Substitutions in a minibinder against a thiamine-binding protein domain-containing protein

The target was a bacterial thiamine-binding protein domain-containing protein.

Target sequence: MLAEFSITPIDKAHGHLSEYVAKTIEIIRQSGLPYELHAMGTIVEGEPEEVFSLIQKCHVNMRQHSLRVSTSIKIDDKVGTTGALYKKVKSVESKLDQGGSG

Starting binder sequence: SEEAERMVPAAIAYAYRELLDIAEEYGLSEEDVAKMEEIYAGFVKEFIEAVENDPNADDEIVLQAIFIEHFSDFLRQIYDVADASQ

The predicted pose of the binder on its target:
């Protein structure tokens, strides 16, 4: 299962957002799940229970620093598929190479 | 900083989609959407400037931190408009 998620504090209580971003990334890294960071958030791959547990942990951590938290989640779950994160990147690169060979 | 240059347009588009989704969810008027678009324009300017002024913006963690800082302020202002419309 692939999940793209972002966790945004709206009513920040205290501190610098860079510390909270770093802590969120540390939680993701410690999960041991395959992930990819981008400016808007994180793509993660795993079994549904692992993915939702990770996202919940990240959201609950952000609640310690903000009274209002906006969390966006998009799920792409093709049952029985693994390595989808790696294949997705390879597919885009392959299409760009074909387009560039003209 | 070529990766940052590619990710900045994607982040800007992401923020606009969030604006449109919130406007649709709350059933906002064209007048309220216009207020949100002014807020969005301010976000785009400040986010681009913050990325351009940070020599470490090539680091994905740094870029994400810059985005979340500006996007947090953007969403707060967007929700202020949406909440006031109710």
């Amino acid at each position: 299962m692939l999940a793209e998620f972002s966790i945004t504090p709206i009513d920040k209580a205290h501190g610098h957002l860079s510390e909270y971003v770093a802590k969120t990334i540390e939680i993701i890294r410690q999960s041991g799940l395959p992930y990819e960071l981008h400016a808007m958030g994180t793509i993660v791959e795993g079994e549904p229970e692992e993915v939702f547990s990770l996202i919940q942990k990240c959201h609950v951590n952000m609640r310690q620093h903000s009274l209002r938290v906006s969390t966006s989640i998009k799920i792409d779950d093709k049952v029985g598929t693994t390595g989808a994160l790696y294949k997705k990147v390879k597919s885009v690169e392959s299409k760009l190479d074909q387009g560039g060979s003209g | 900083s070529e990766e940052a240059e590619r990710m900045v347009p994607a982040a800007i588009a992401y923020a606009y989609r969030e604006l449109l989704d919130i406007a649709e969810e709350y059933g906002l008027s064209e007048e309220d959407v216009a207020k949100m678009e002014e807020i969005y324009a301010g976000f785009v300017k400040e986010f681009i400037e913050a990325v351009e002024n940070d020599p470490n913006a090539d680091d994905e963690i740094v870029l994400q931190a810059i985005f979340i800082e500006h996007f947090s302020d953007f969403l707060r202002q967007i929700y202020d408009v949406a909440d006031a419309s109710q």

All structures and binding changes described here were computed by a predictive model, and none was measured.

Step 1 was Met7Phe, in the binder's first helix. What it did was reduce predicted binding. Methionine had rested against target His38 and Met40, whereas the phenylalanine variant could not be placed reliably on the target. A rigid ring may have fitted this loop less well than a flexible chain. The starting design remained the parent sequence.

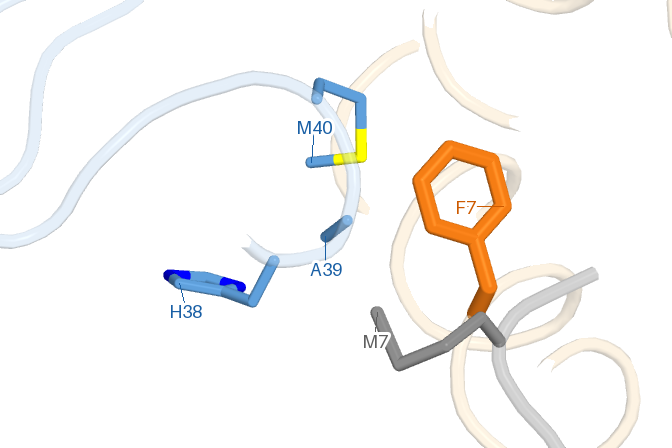
Met7Phe beside target His38, Ala39 and Met40, with the old side chain in gray, the new one in orange and target residues in blue. Each close-up shows one of several predicted models, with close polar atoms joined by dashes; the discussion ignores those that don't recur across predictions.

In step 2, with Gln64Glu in the binder's third helix, the complex was expected to be less stable. Glutamine had touched target Val21 and hydrogen-bonded to the backbone of target His38 and Gly41. The variant gave no dependable arrangement to inspect, but glutamate is almost the same shape, so the likely cost was a negative charge among backbone and nonpolar groups. Gln64 was kept.

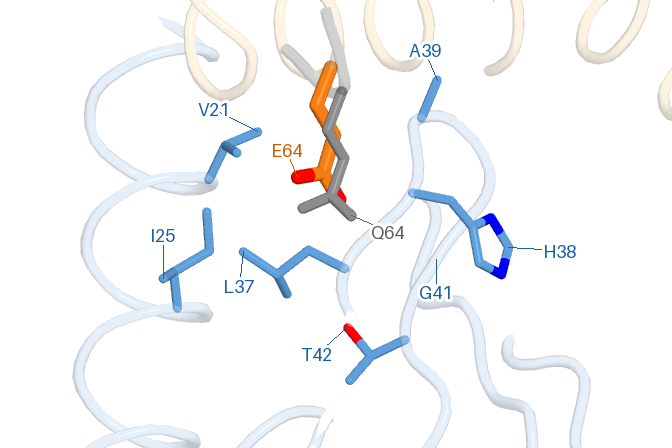
Gln64Glu with nearby target residues, including Val21, His38 and Gly41.

In the Ala11Leu variant of step 3, the modelled interaction was greatly weakened. The small first-helix alanine had lain against target Met40, and with leucine the binder's position became uncertain. There was probably too little room for a larger, branched side chain. The substitution was dropped.

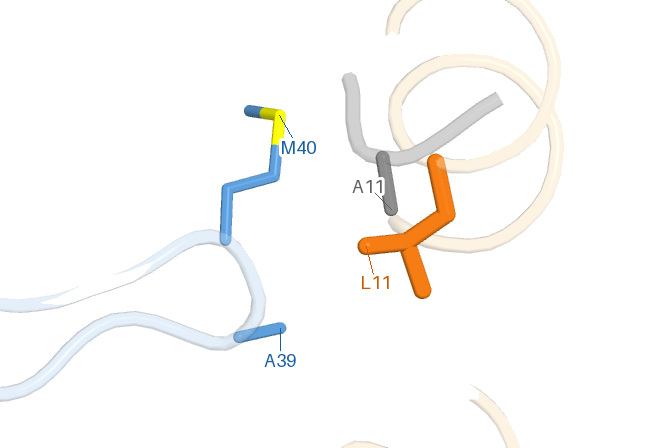
Ala11Leu next to target Ala39 and Met40.

Step 4 introduced Ser72Leu in the third helix, and its effect was to cut predicted binding sharply. The binder's serine had formed a hydrogen bond to the backbone of target Pro9. Leucine's side chain cannot make that bond and needs more space. Either could have mattered, and no trustworthy complex emerged to distinguish them. Serine stayed.

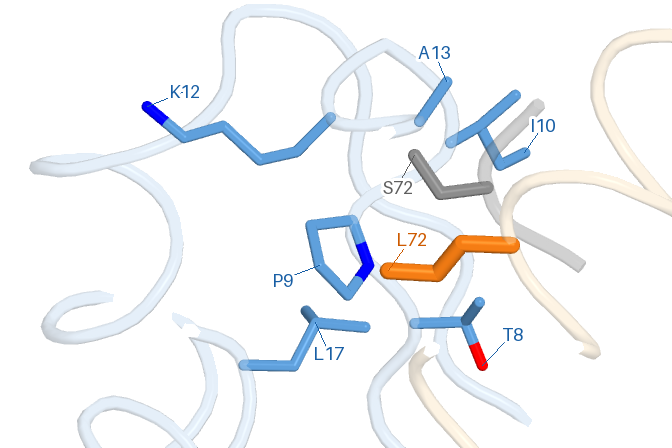
Binder Ser72Leu among target residues including Pro9, Ile10 and Leu17.

Once the binder acquired Met7Glu in step 5, the complex was predicted to be far more stable. Methionine had only leaned on target His38 and Met40. Glutamate gave up Met40 but stayed against His38, hydrogen-bonding to it and to the backbone of target Ala39. A carboxylate is a good acceptor for both histidine and backbone donors, and these bonds apparently outweighed the loss of binder Ala11's contact with target Met40 and binder Tyr14's hydrogen bond to target Ser6. This variant became the parent sequence.

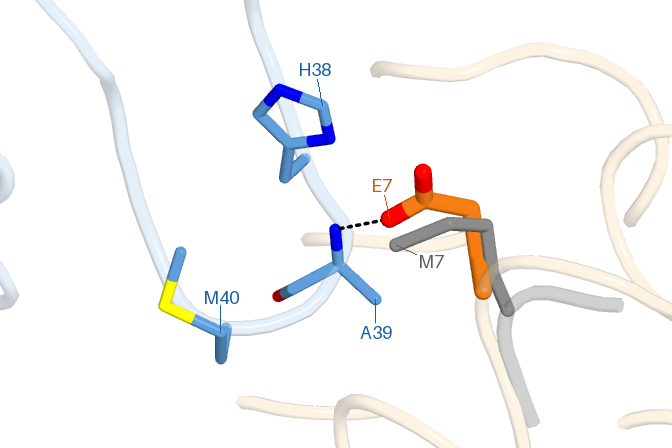
Met7Glu alongside target His38, Ala39 and Met40.

In step 6, the Glu18Asp variant roughly preserved the computed interaction. Glu18, on the first helix, had hydrogen-bonded to Ser72 in a target strand, which the shorter aspartate only grazed. That bond therefore seemed to contribute little. The parent sequence kept Glu18.

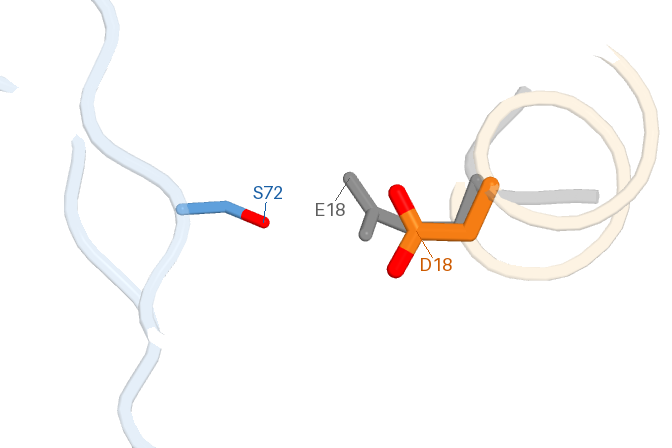
Glu18Asp opposite target Ser72.

What Glu7Trp did in step 7 was lower predicted binding by a wide margin. Tryptophan lay across target His38, Ala39 and Met40, and binder Ala11 regained its contact with that methionine, but glutamate's hydrogen bonds to the loop were gone. Covering this surface appeared to be a poor replacement for pairing with its polar groups. Glu7 was retained.

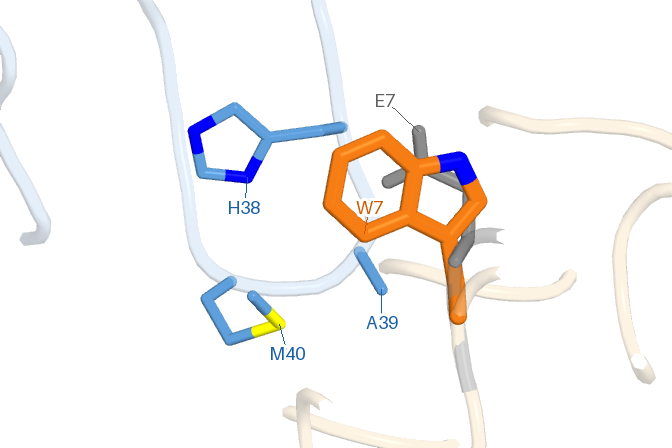
Glu7Trp with target His38, Ala39 and Met40.

Given Ser85Ala in step 8, the complex was expected to be about as stable as before. This position, near the binder's C-terminus, made no lasting contact with the target as either residue, so removing the hydroxyl had no evident cost at the interface. The substitution was not carried forward.

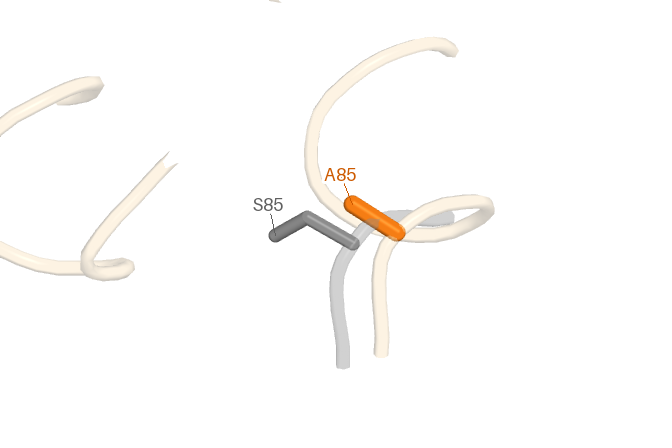
Ser85Ala, with no target residue near enough to be drawn.

In the binder's Ser72Arg variant, step 9, the predicted interaction was weakened. Arginine kept the hydrogen bond to the backbone of target Pro9 and also pressed against target Pro9 and Ile10, but binder Ile68 lost its contact with target Val21. Together with the leucine result, this suggested that bulk at binder position 72 disturbed the seating of the third helix even when the bond survived. The parent sequence was unchanged.

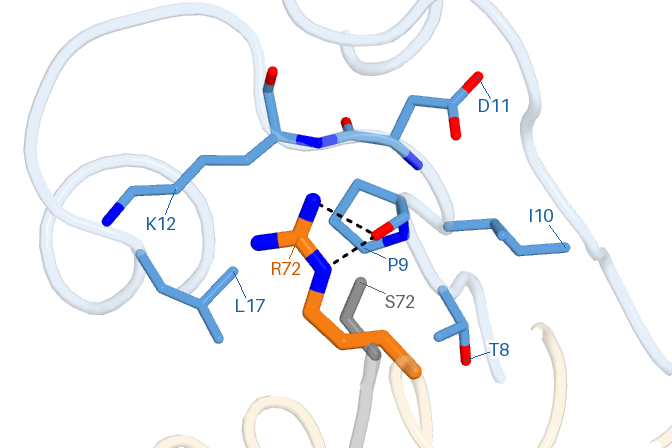
Binder Ser72Arg near target residues including Pro9, Ile10, Asp11 and Lys12.

Step 10 was Ala4Leu, early in the first helix, and it boosted predicted binding. Neither alanine nor leucine touched the target consistently, so the contacts did not explain the gain. An effect on the binder's own packing was possible but not shown. Leu4 joined Glu7 in the parent sequence.

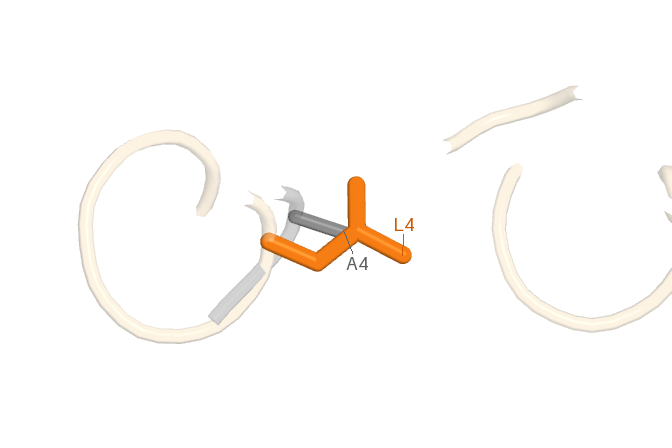
Ala4Leu, with no target residue within drawing distance.

With Gln64Phe in step 11's place of the sequence left aside, the next substitution was Ile78Val, and with it the modelled complex was about as stable as before. Neither side chain at this third-helix position engaged the target steadily, which was consistent with the small trim being tolerated. Ile78 stayed.

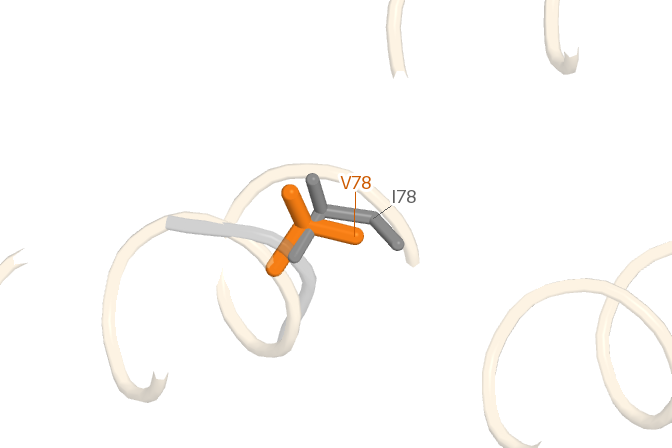
Ile78Val, with no target residue close enough to show.

In the Gln64Phe variant of step 12, the predicted interaction was essentially preserved. Phenylalanine gave up the hydrogen bonds to the backbone of target His38 and Gly41 and settled against target Val21, Leu37 and Gly41. Binder Tyr14 also lost a hydrogen bond to target Ser72. Nonpolar packing seemed to compensate, so this site accepted two quite different neutral residues, although charged glutamate had fared worse. The parent sequence kept glutamine.

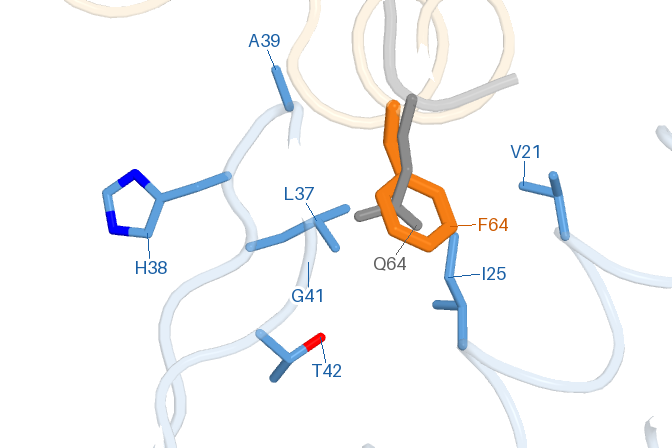
Gln64Phe among target residues including Val21, Leu37, His38 and Gly41.

The effect of binder Ser72Met, in step 13, was to reduce computed binding. Serine had both touched target Pro9 and bonded to its backbone. Methionine reached target Pro9, Ile10 and Lys12 without that bond, and binder Ile68 again came away from target Val21. A third larger residue had now done worse than serine, supporting the inference that space here was tight. It was not kept.

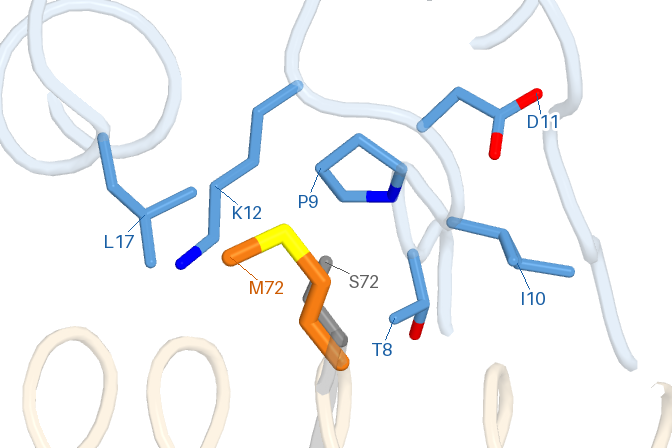
Binder Ser72Met beside target residues including Pro9, Ile10 and Lys12.

When the binder took on Glu7Lys in step 14, the complex was predicted to be much less stable. Lysine held no steady contact where glutamate had bonded to target His38 and Ala39, presumably because its charged amine cannot accept hydrogen bonds. Binder Tyr14 lost its bond to target Ser72, and binder Glu60 its contact with target Leu37. A new salt bridge between binder Asp73 and target Lys12 did not make up the difference. Glu7 remained.

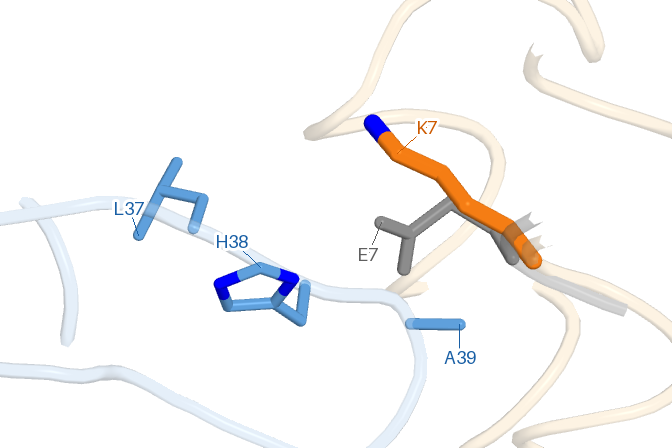
Glu7Lys with target Leu37, His38 and Ala39.

In step 15, the Glu60Leu variant left the modelled interaction much as it was. Both side chains lay against target Leu37 from the third helix, and binder Gln64 gained a contact with target Ala39. Glutamate's carbon stem may already have supplied what packing this spot could use. The parent sequence kept Glu60.

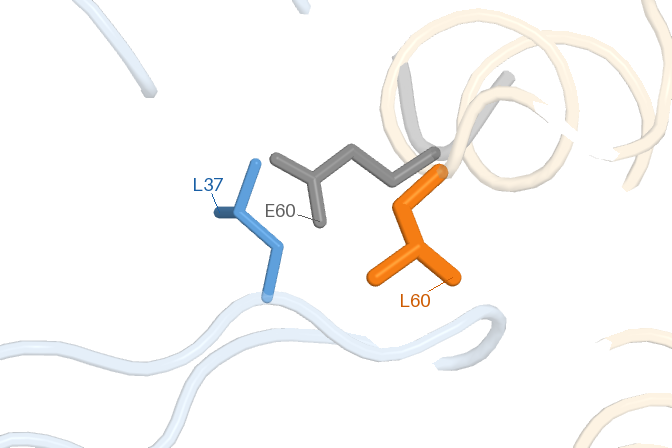
Glu60Leu next to target Leu37.

What Leu63Gln did in step 16 was decrease predicted binding. This third-helix residue still met target Ala39, and binder Gln64 now did too, so no lost contact accounted for the result. A polar amide was plausibly a poorer partner than leucine for the alanine's methyl group. Leucine was retained.

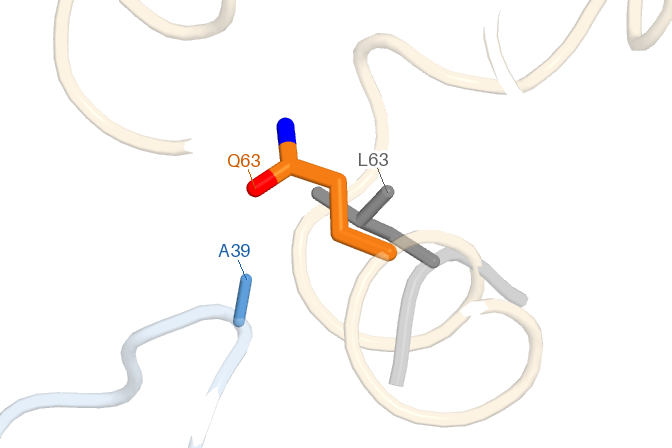
Leu63Gln beside target Ala39.

With Leu63Gly in step 17, the complex was expected to be far less stable. Removing the side chain removed its contact with target Ala39. Binder Tyr14 also lost its bond to target Ser72, although binder Ala65 picked up target Val21. The order of leucine, glutamine and glycine suggested a need for nonpolar bulk, and glycine may also have loosened the helix. Leu63 stayed.

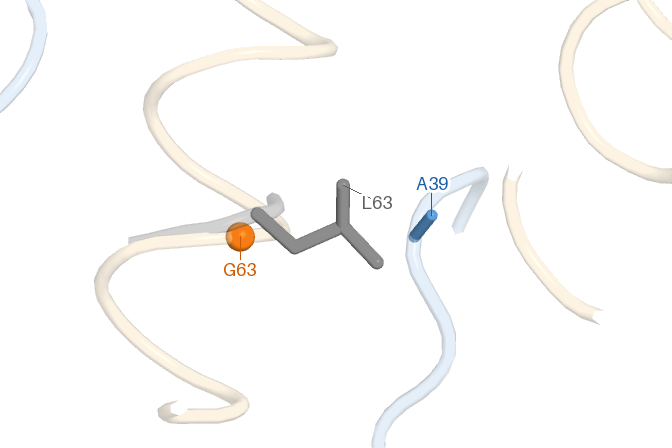
Leu63Gly beside target Ala39.

In the Ile68Phe variant of step 18, the predicted interaction was strengthened. Isoleucine, on the third helix, had touched Leu17 and Val21 of a target helix. Phenylalanine kept both and extended to target Thr8, Met40 and Gly41, while binder Ser72 ceased packing against target Pro9 but kept its hydrogen bond. The ring appeared to fill a largely nonpolar space between the target's helix, strand and loop. The substitution was carried forward.

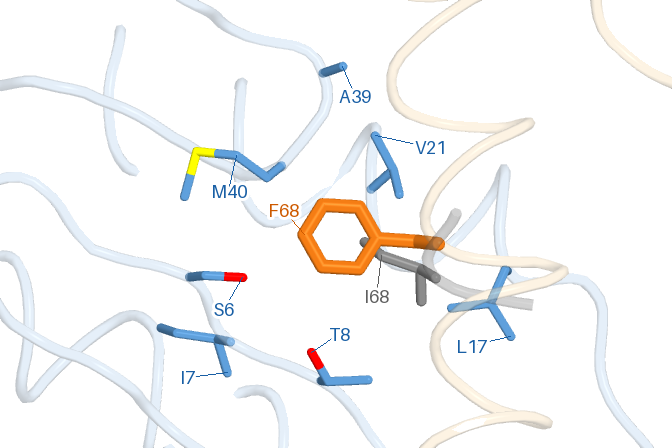
Ile68Phe surrounded by target residues including Thr8, Leu17, Val21 and Met40.

The best design overall combined Ala4Leu, Met7Glu and Ile68Phe. Its interface was modelled with confidence, and its predicted binding was far better than that of the starting design.

Final binder sequence: SEELEREVPAAIAYAYRELLDIAEEYGLSEEDVAKMEEIYAGFVKEFIEAVENDPNADDEIVLQAIFFEHFSDFLRQIYDVADASQ

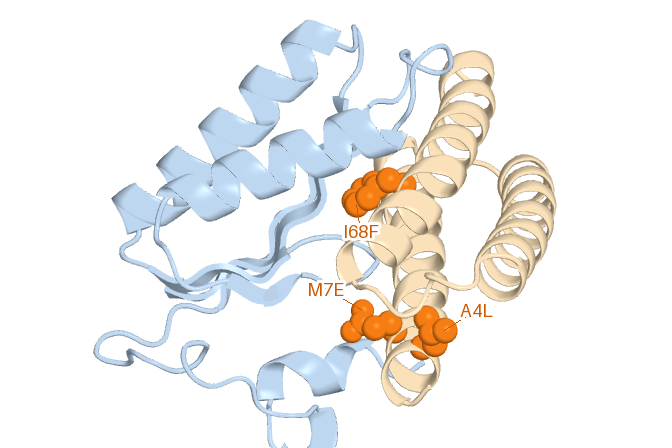
The whole final complex, with the target in pale blue, the binder in pale orange and the side chains that differ from the start as orange spheres.

The predictions favored a binder that met the target's His38 to Gly41 loop with both polar and nonpolar groups. On the binder, that meant glutamate at position 7 to accept hydrogen bonds, leucine at 63 against target Ala39, and phenylalanine at 68 to span from that loop to target Thr8, Leu17 and Val21. Binder position 64 suited a neutral residue, either glutamine for backbone bonds or phenylalanine for packing. Small residues were preferred at binder positions 11 and 72, with serine at the latter bonding to the backbone of target Pro9. Leucine was favored at position 4 for reasons the contacts left open.

Binder Phe67, Phe71, Leu75 and Tyr79 continued the modelled packing surface from target Met40 to Thr8 and Ile10, and binder Asp83 formed a salt bridge with target Arg68, though none of these was varied. Binder positions 18, 60, 78 and 85 each tolerated the one substitution tried. The predictions argued against giving the binder an aromatic residue or lysine at 7, glutamine or glycine at 63, a negative charge at 64, or added bulk at 11 and 72.